Shaping a minibinder against ClpS, one replacement at a time

A methionine sits on a strand of ClpS, the adapter protein of the ATP-dependent Clp protease, just past a helix rich in charged residues. Together with the chain's C-terminal stretch, they form the site for a 93-residue minibinder. All structures and outcomes here are computed, and no experiment backs them.

Target: MVKEVPDQTPNNDEEGVITKEPPKSKKRKKPQKPGKFAVILHNDDYTPMEFVVYALQEVFNHPFDRAERIMLSVHKEGMGVAGIYRLEIAETKAYETAELAKENQYPLKITIEEIVE

Starting binder: LKKAARKLLKKLKKLAKKGTKKAAKKAERLAKKFARKQFGKKATVSATGPDEDSPKDGYPKQFMIRYPKGKTAIILVQDPSDDSYDAAFIRRR

The predicted pose of the binder on its target:
Amino acid sequence: MVKEVPDQTPNNDEEGVITKEPPKSKKRKKPQKPGKFAVILHNDDYTPMEFVVYALQEVFNHPFDRAERIMLSVHKEGMGVAGIYRLEIAETKAYETAELAKENQYPLKITIEEIVE
Amino acid sequence: LKKAARKLLKKLKKLAKKGTKKAAKKAERLAKKFARKQFGKKATVSATGPDEDSPKDGYPKQFMIRYPKGKTAIILVQDPSDDSYDAAFIRRR
Repeated sequence: MVKEVPDQTPNNDEEGVITKEPPKSKKRKKPQKPGKFAVILHNDDYTPMEFVVYALQEVFNHPFDRAERIMLSVHKEGMGVAGIYRLEIAETKAYETAELAKENQYPLKITIEEIVE
Repeated sequence: LKKAARKLLKKLKKLAKKGTKKAAKKAERLAKKFARKQFGKKATVSATGPDEDSPKDGYPKQFMIRYPKGKTAIILVQDPSDDSYDAAFIRRR
């Protein structure tokens, strides 16, 4: 991977005030707890570090500092965890990241692994 | 493996709340002991983040376990700035 690009702070939240009541308290029937999955990025010799940071910010919504730490894990440790999600979302984010890399002709490898928590 | 991993994660969550260098050393020892027991004596562990040049709370964000044939596992430690998970163990197949 090659060196990064500097970043800037994002900005605020606002609130359109929605004055709806909170949802009613749950009536437990039987919770179903689907498993969670990690989306993992893998190191290669061709994908620029700044692209990895960009993907982590754009697809995974990480602030720059976190995106940089994850990118460094990929570069230095061979892999890094981009995020943890339920399967449908993990698949979507892996697909979006792969398409972004493909559009830029980078061979970034993305995998999904179930976690233990 | 899952039962042992959950037991380790519980201990690591307690240590991460302390966030001291002493807690970080203990966390690394526990991760190494877990790795050797679950993956064998050839398993190695490295700790990653936060920035080594910021020693104030230098508590690891993750431990990477490597074992024979290029296999890896990751222990993620709760990052106070990230509430998407409590702590997690991931085994790459």

That methionine is the target's M79. Every replacement is made in the binder and judged against the baseline, the best design so far.

Q: What does R6->M + L9->N do to predicted binding strength?

A: It falls sharply. In the binder's first helix, R6 rests on target V116 and L9 on target E117, but this design finds no reliable placement. Shorter, polar asparagine may cover the target's tail poorly, though the two replacements share the blame.

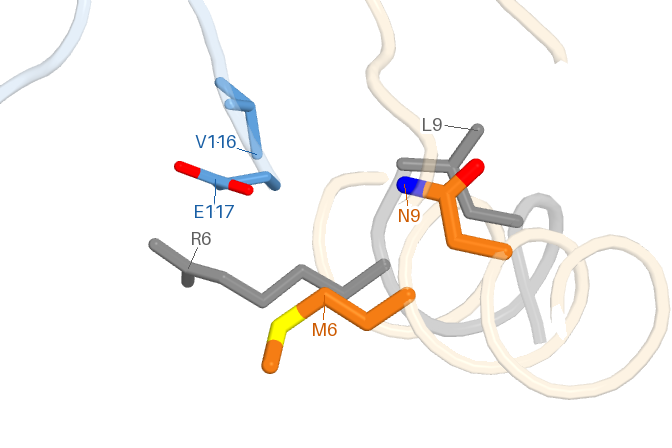
Binder R6->M + L9->N near target V116 and E117, with old side chains gray, new ones orange and target residues blue. Only one of the repeated predictions is pictured each time, with dashes for its possible hydrogen bonds; the text goes by what most predictions agree on, which may be fewer bonds.

Q: Could F89->I boost the modelled affinity?

A: No, it likely reduces it. F89, on the binder's fourth strand, lies against target V116 and shares a backbone hydrogen bond with it. With isoleucine, the complex becomes uncertain. That bond needs no particular side chain, so the ring's packing may be what is missed.

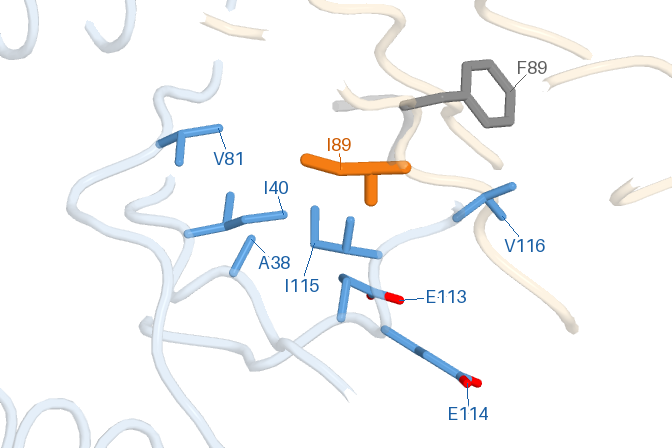
Binder F89->I with target A38, I40, V81 and E113 through V116.

Q: Is R6->M alone harmful or helpful to the predicted complex?

A: Neither, so the baseline stays. Methionine only grazes target V116, and a few contacts elsewhere fade. Arginine seems dispensable here, which points to L9->N, alone or in combination, as the first design's trouble.

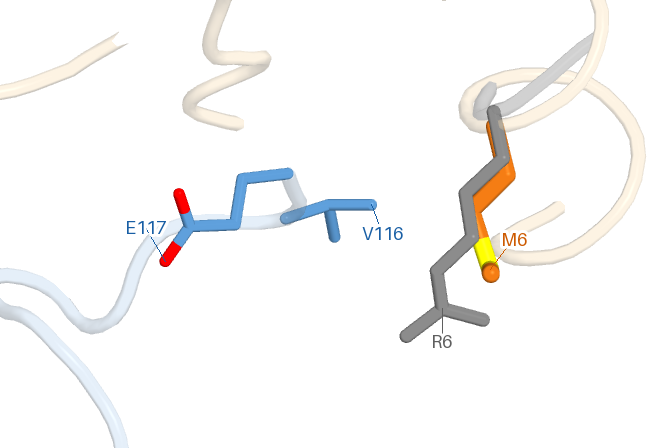
Binder R6->M beside target V116 and E117.

Q: How does K2->I + R6->F affect computed binding?

A: It weakens. Both original helix residues lean on target V116, and the new pair yields no dependable pose. Long, flexible, positive side chains may suit the acidic tail better than stiffer hydrophobic ones.

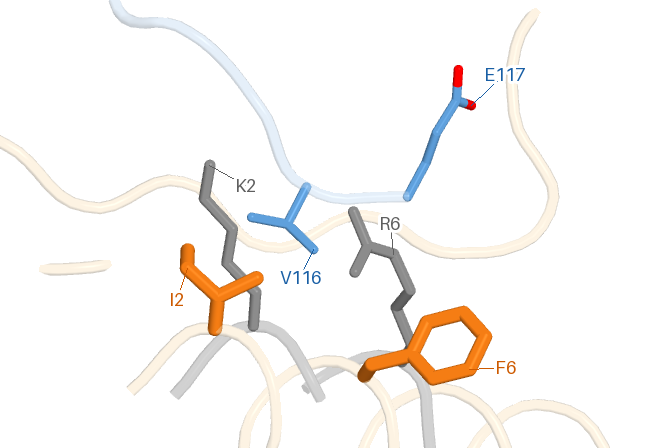
Binder K2->I + R6->F near target V116 and E117.

Q: Might I74->E + F89->Y raise the predicted affinity?

A: No, it drops steeply, and the binder has no settled position. I74, on the third strand, covers target M79, where a carboxylate would plausibly be costly to bury. Tyrosine also adds a hydroxyl to the ring that meets target V116, and the effects cannot be separated.

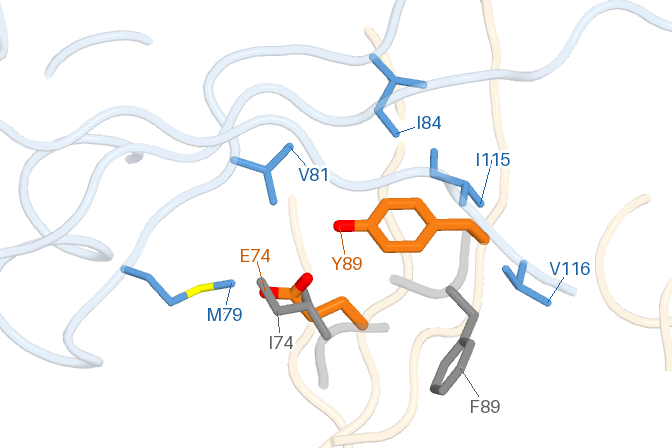
Binder I74->E + F89->Y with target M79, V81, I84, I115 and V116.

Q: Does L9->F + R91->P help or harm the modelled complex?

A: It harms it, leaving no trustworthy pose. Binder L9 packs against target E117, while binder R91 merely brushes target E113. Proline lacks a backbone NH and could disrupt the fourth strand, or the larger ring could crowd the helix contact.

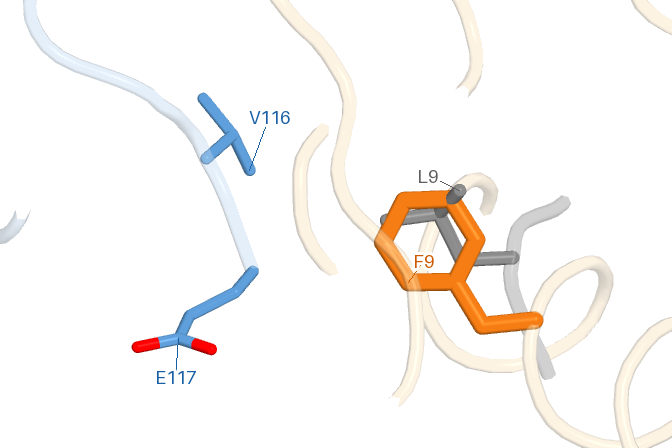
Binder L9->F beside target V116 and E117.

Q: What is the predicted impact of R66->P + R93->L?

A: Binding decreases greatly. The binder's R66, on its second strand, holds target E77 by a salt bridge, packing and a hydrogen bond to its backbone. Terminal R93 has no lasting contact. The design cannot be placed reliably, and losing that grip on E77 is the likelier cause.

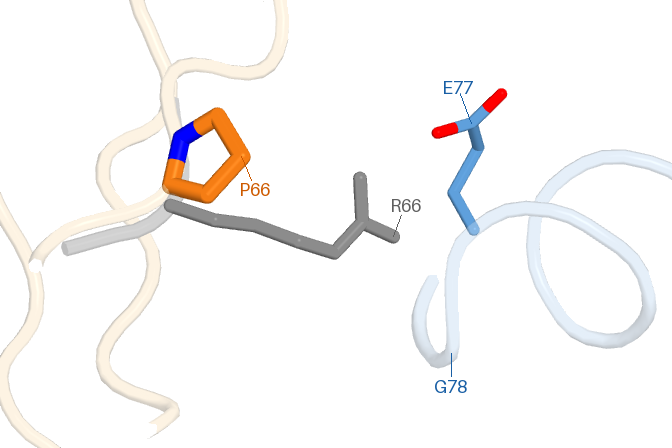
Binder R66->P next to target E77 and G78.

Q: Could G49->Y + Y59->F strengthen computed binding?

A: Yes, it likely does, and this becomes the baseline. Neither loop position had a steady target contact. Now Y49 just reaches target R69, and F59 still makes none. Binder L76 also loses target I84, and binder R92 its hydrogen bond to target H42. The contacts do not explain the gain, though the loops may be better shaped.

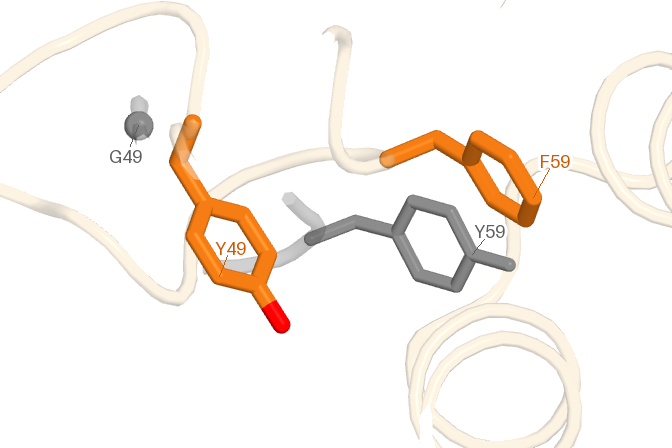
Binder G49->Y + Y59->F, with no target residue near enough to draw.

Q: Is L76->I good or bad for the predicted complex?

A: Bad. This third-strand position touches target V81 with either side chain, but binder R6 comes off target V116 and binder A88 off target I115. Branching nearer the backbone may shift how the binder sits in this context.

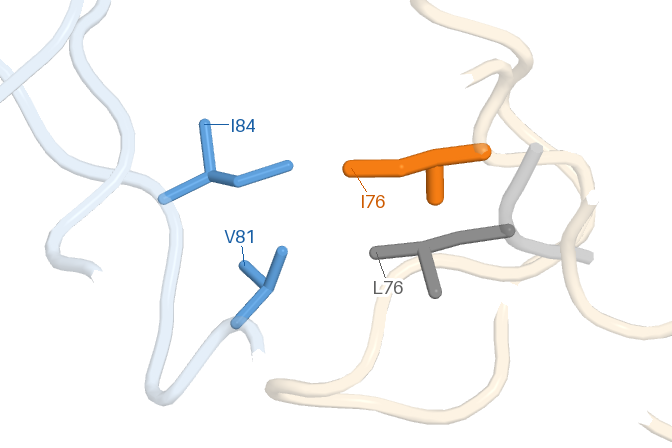
Binder L76->I with target V81 and I84.

Q: How does R91->D change modelled binding strength?

A: It is about level, and the replacement is not kept. A faint touch on target E113 disappears, while binder T72, D79 and R92 pick up target M79, R69 and I40 respectively. Tolerating a charge reversal suggests that side chain 91 contributes little.

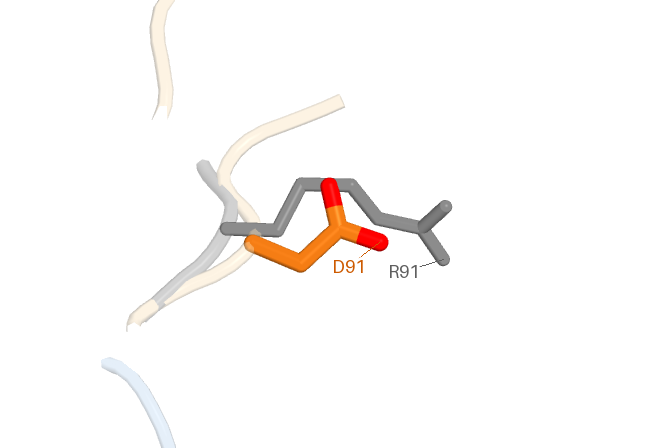
Binder R91->D, with the old binder overlaid on the new pose and no target residue close enough to draw.

Q: Can K17->R + L76->F improve the expected affinity?

A: No, it falls a long way, with no credible pose. K17, in the first helix, has no regular partner on the target, whereas L76 meets target V81. A ring too bulky for that spot is the more plausible culprit, though it is not tested alone.

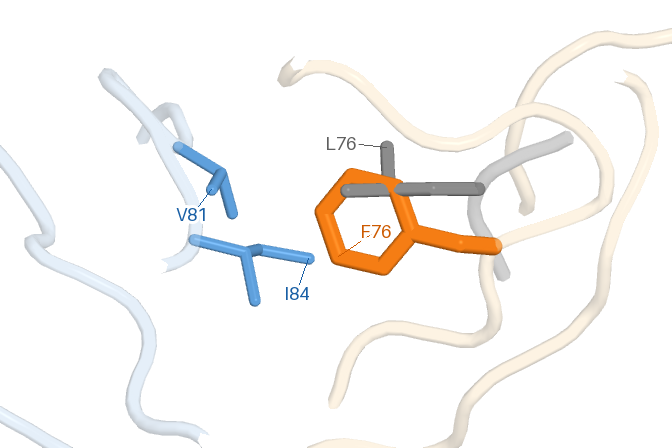
Binder L76->F with target V81 and I84.

Q: Is F89->M helpful or harmful in the prediction?

A: Very harmful. The arrangement that pairs binder F89 with target V116 is no longer predicted with confidence. As with isoleucine, being hydrophobic is not enough, which suggests that the flat, rigid ring matters.

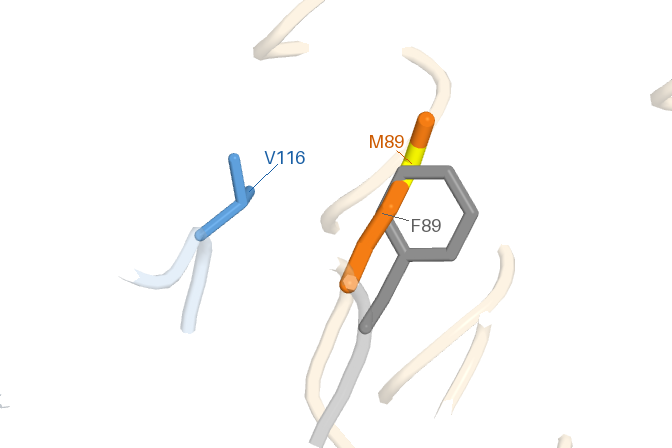
Binder F89->M beside target V116.

Q: What happens to computed binding with A87->R?

A: It drops heavily, and no convincing pose remains. A87, on the fourth strand, only skims target V116 and E117. Arginine might seem a match for that glutamate, but there may be room for only a small side chain.

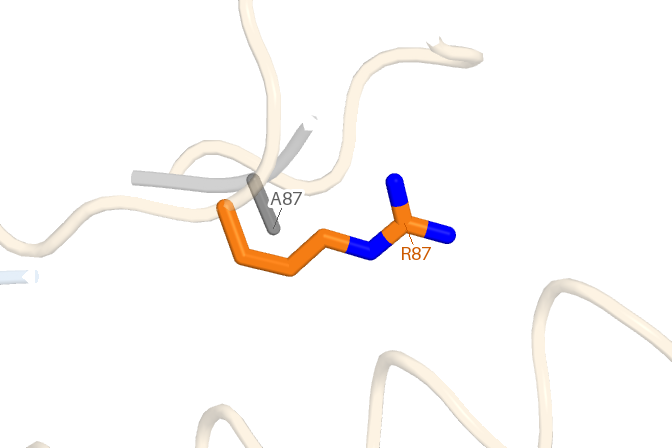
Binder A87->R, with no target residue within drawing range.

Q: Could K61->W + L76->I boost predicted binding?

A: Yes, it likely does, giving a new baseline. K61, on the second strand, puts a positive charge near target R69. Tryptophan removes it without making a steady contact itself. Binder I76 keeps target V81, and binder P60 now meets the target's R66. Since L76->I alone fares worse, K61->W probably makes the difference, perhaps by easing repulsion or reshaping the adjacent loop.

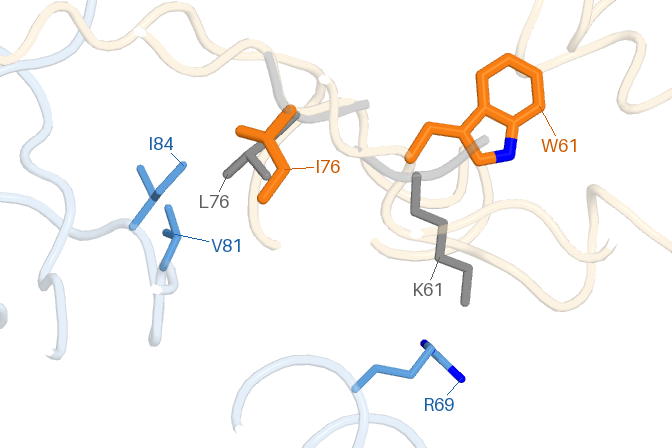
Binder K61->W + L76->I with target R69, V81 and I84.

Q: Does L9->M + Y85->R harm or help the modelled complex?

A: It harms it badly. Binder M9 still packs against target E117, and binder A5 takes over from R6 on target V116. In the loop, however, R85 gives up the tyrosine's contact with target I84. Losing that hydrophobic cover is the likelier explanation.

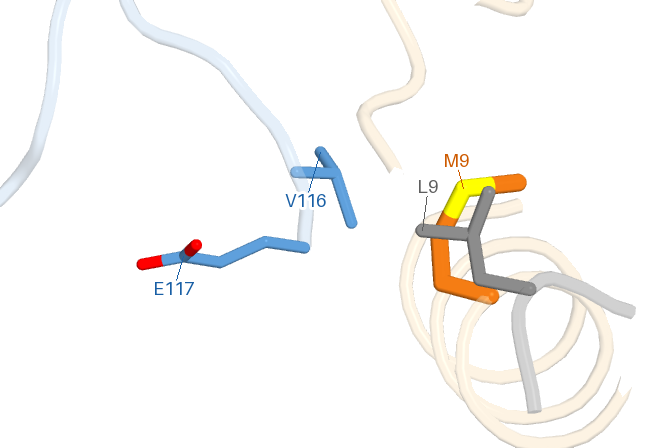
Binder L9->M near target V116 and E117.

Q: What effect does R66->I have on predicted affinity?

A: A large decrease, with no reliable pose. Isoleucine can offer target E77 neither the salt bridge nor the hydrogen bond that the binder's arginine supplies. This single replacement supports the reading that the earlier proline design suffers from the same loss.

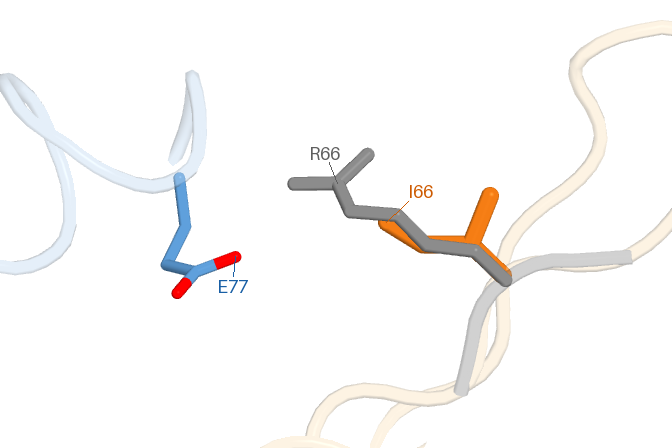
Binder R66->I near target E77, with the variant overlaid on the earlier design's pose.

Q: Might R6->Y + T72->E tighten computed binding?

A: No, it likely weakens it, despite added contacts. Binder Y6 reaches target E117 as well as V116. On the third strand, E72 presses on target M79, which threonine hardly touched, and binder R92 gains a salt bridge to target E113. A charge against methionine, or a lost positive charge by the acidic tail, may outweigh these.

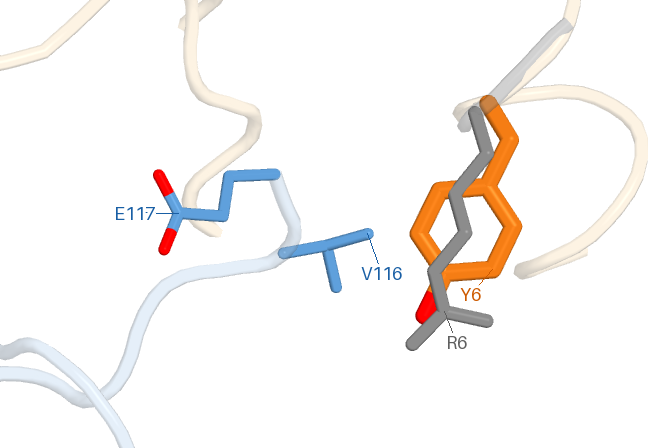
Binder R6->Y beside target V116 and E117.

Q: Is D86->E harmful or helpful to the predicted complex?

A: Very helpful, and it is kept. This loop position holds no steady target contact before or after. Elsewhere, binder T48 gains a hydrogen bond to target E77, and the backbones of binder G58 and P60 bond to target R69, while binder Q62 lets go of target S73. The extra methylene seems to act indirectly, perhaps by letting the loops settle against the target's helix.

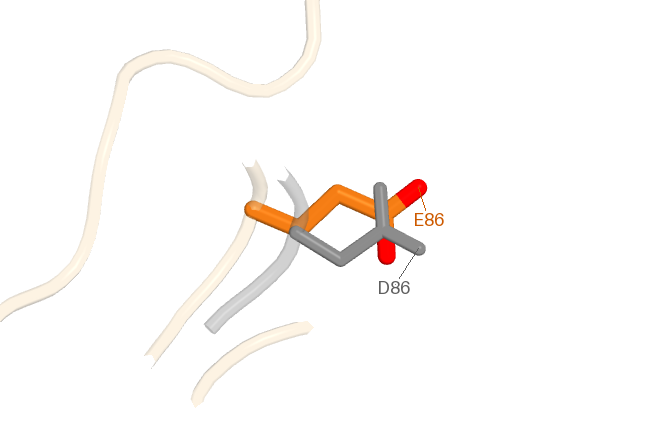
Binder D86->E, with no target residue close enough to show.

That design is the best overall. It carries G49->Y + Y59->F + K61->W + L76->I + D86->E, ranks far above the start and has a confidently predicted interface.

Final binder: LKKAARKLLKKLKKLAKKGTKKAAKKAERLAKKFARKQFGKKATVSATYPDEDSPKDGFPWQFMIRYPKGKTAIIIVQDPSDDSYEAAFIRRR

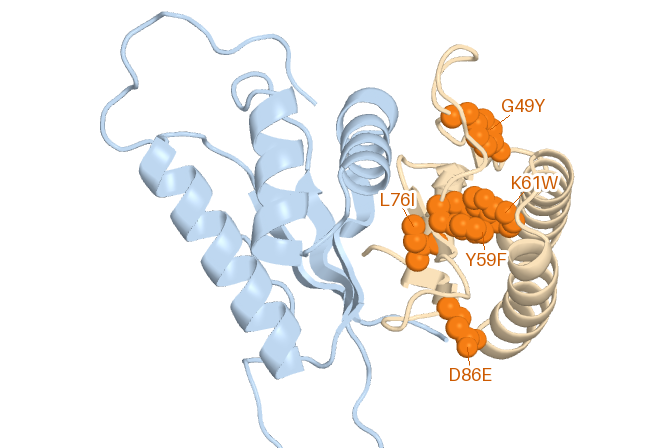
The final complex, with the target pale blue, the binder pale orange and side chains that differ from the start as orange spheres.

So what does ClpS want? Along its helix, the predictions favor polar partners. Target E77 takes a salt bridge from the binder's R66 and hydrogen bonds from binder S46 and T48. Target R69 bonds to loop backbone at binder G58 and P60, and the target's own R66 pairs with binder D82.

On the target's strands, they favor fitted hydrophobic side chains: binder M64 and I74 over M79, I74 and I76 on V81, Y85 on I84, and A88 and I90 against I115. Binder R92 adds a salt bridge to target E113. At the target's tail, phenylalanine at binder 89 is preferred against V116, with binder K2, R6 and L9 covering V116 and E117.

The modelled results argue against replacing binder R66 or F89, or putting arginine at 87. Less certainly, since these come from paired replacements, they discourage charges against the target's hydrophobic patch, a ring at binder 76, proline in the strands and lysine at binder 61. Every improved design changes a position with little or no favorable contact of its own, so the predictions favor preserving the main contacts while tuning the residues around them.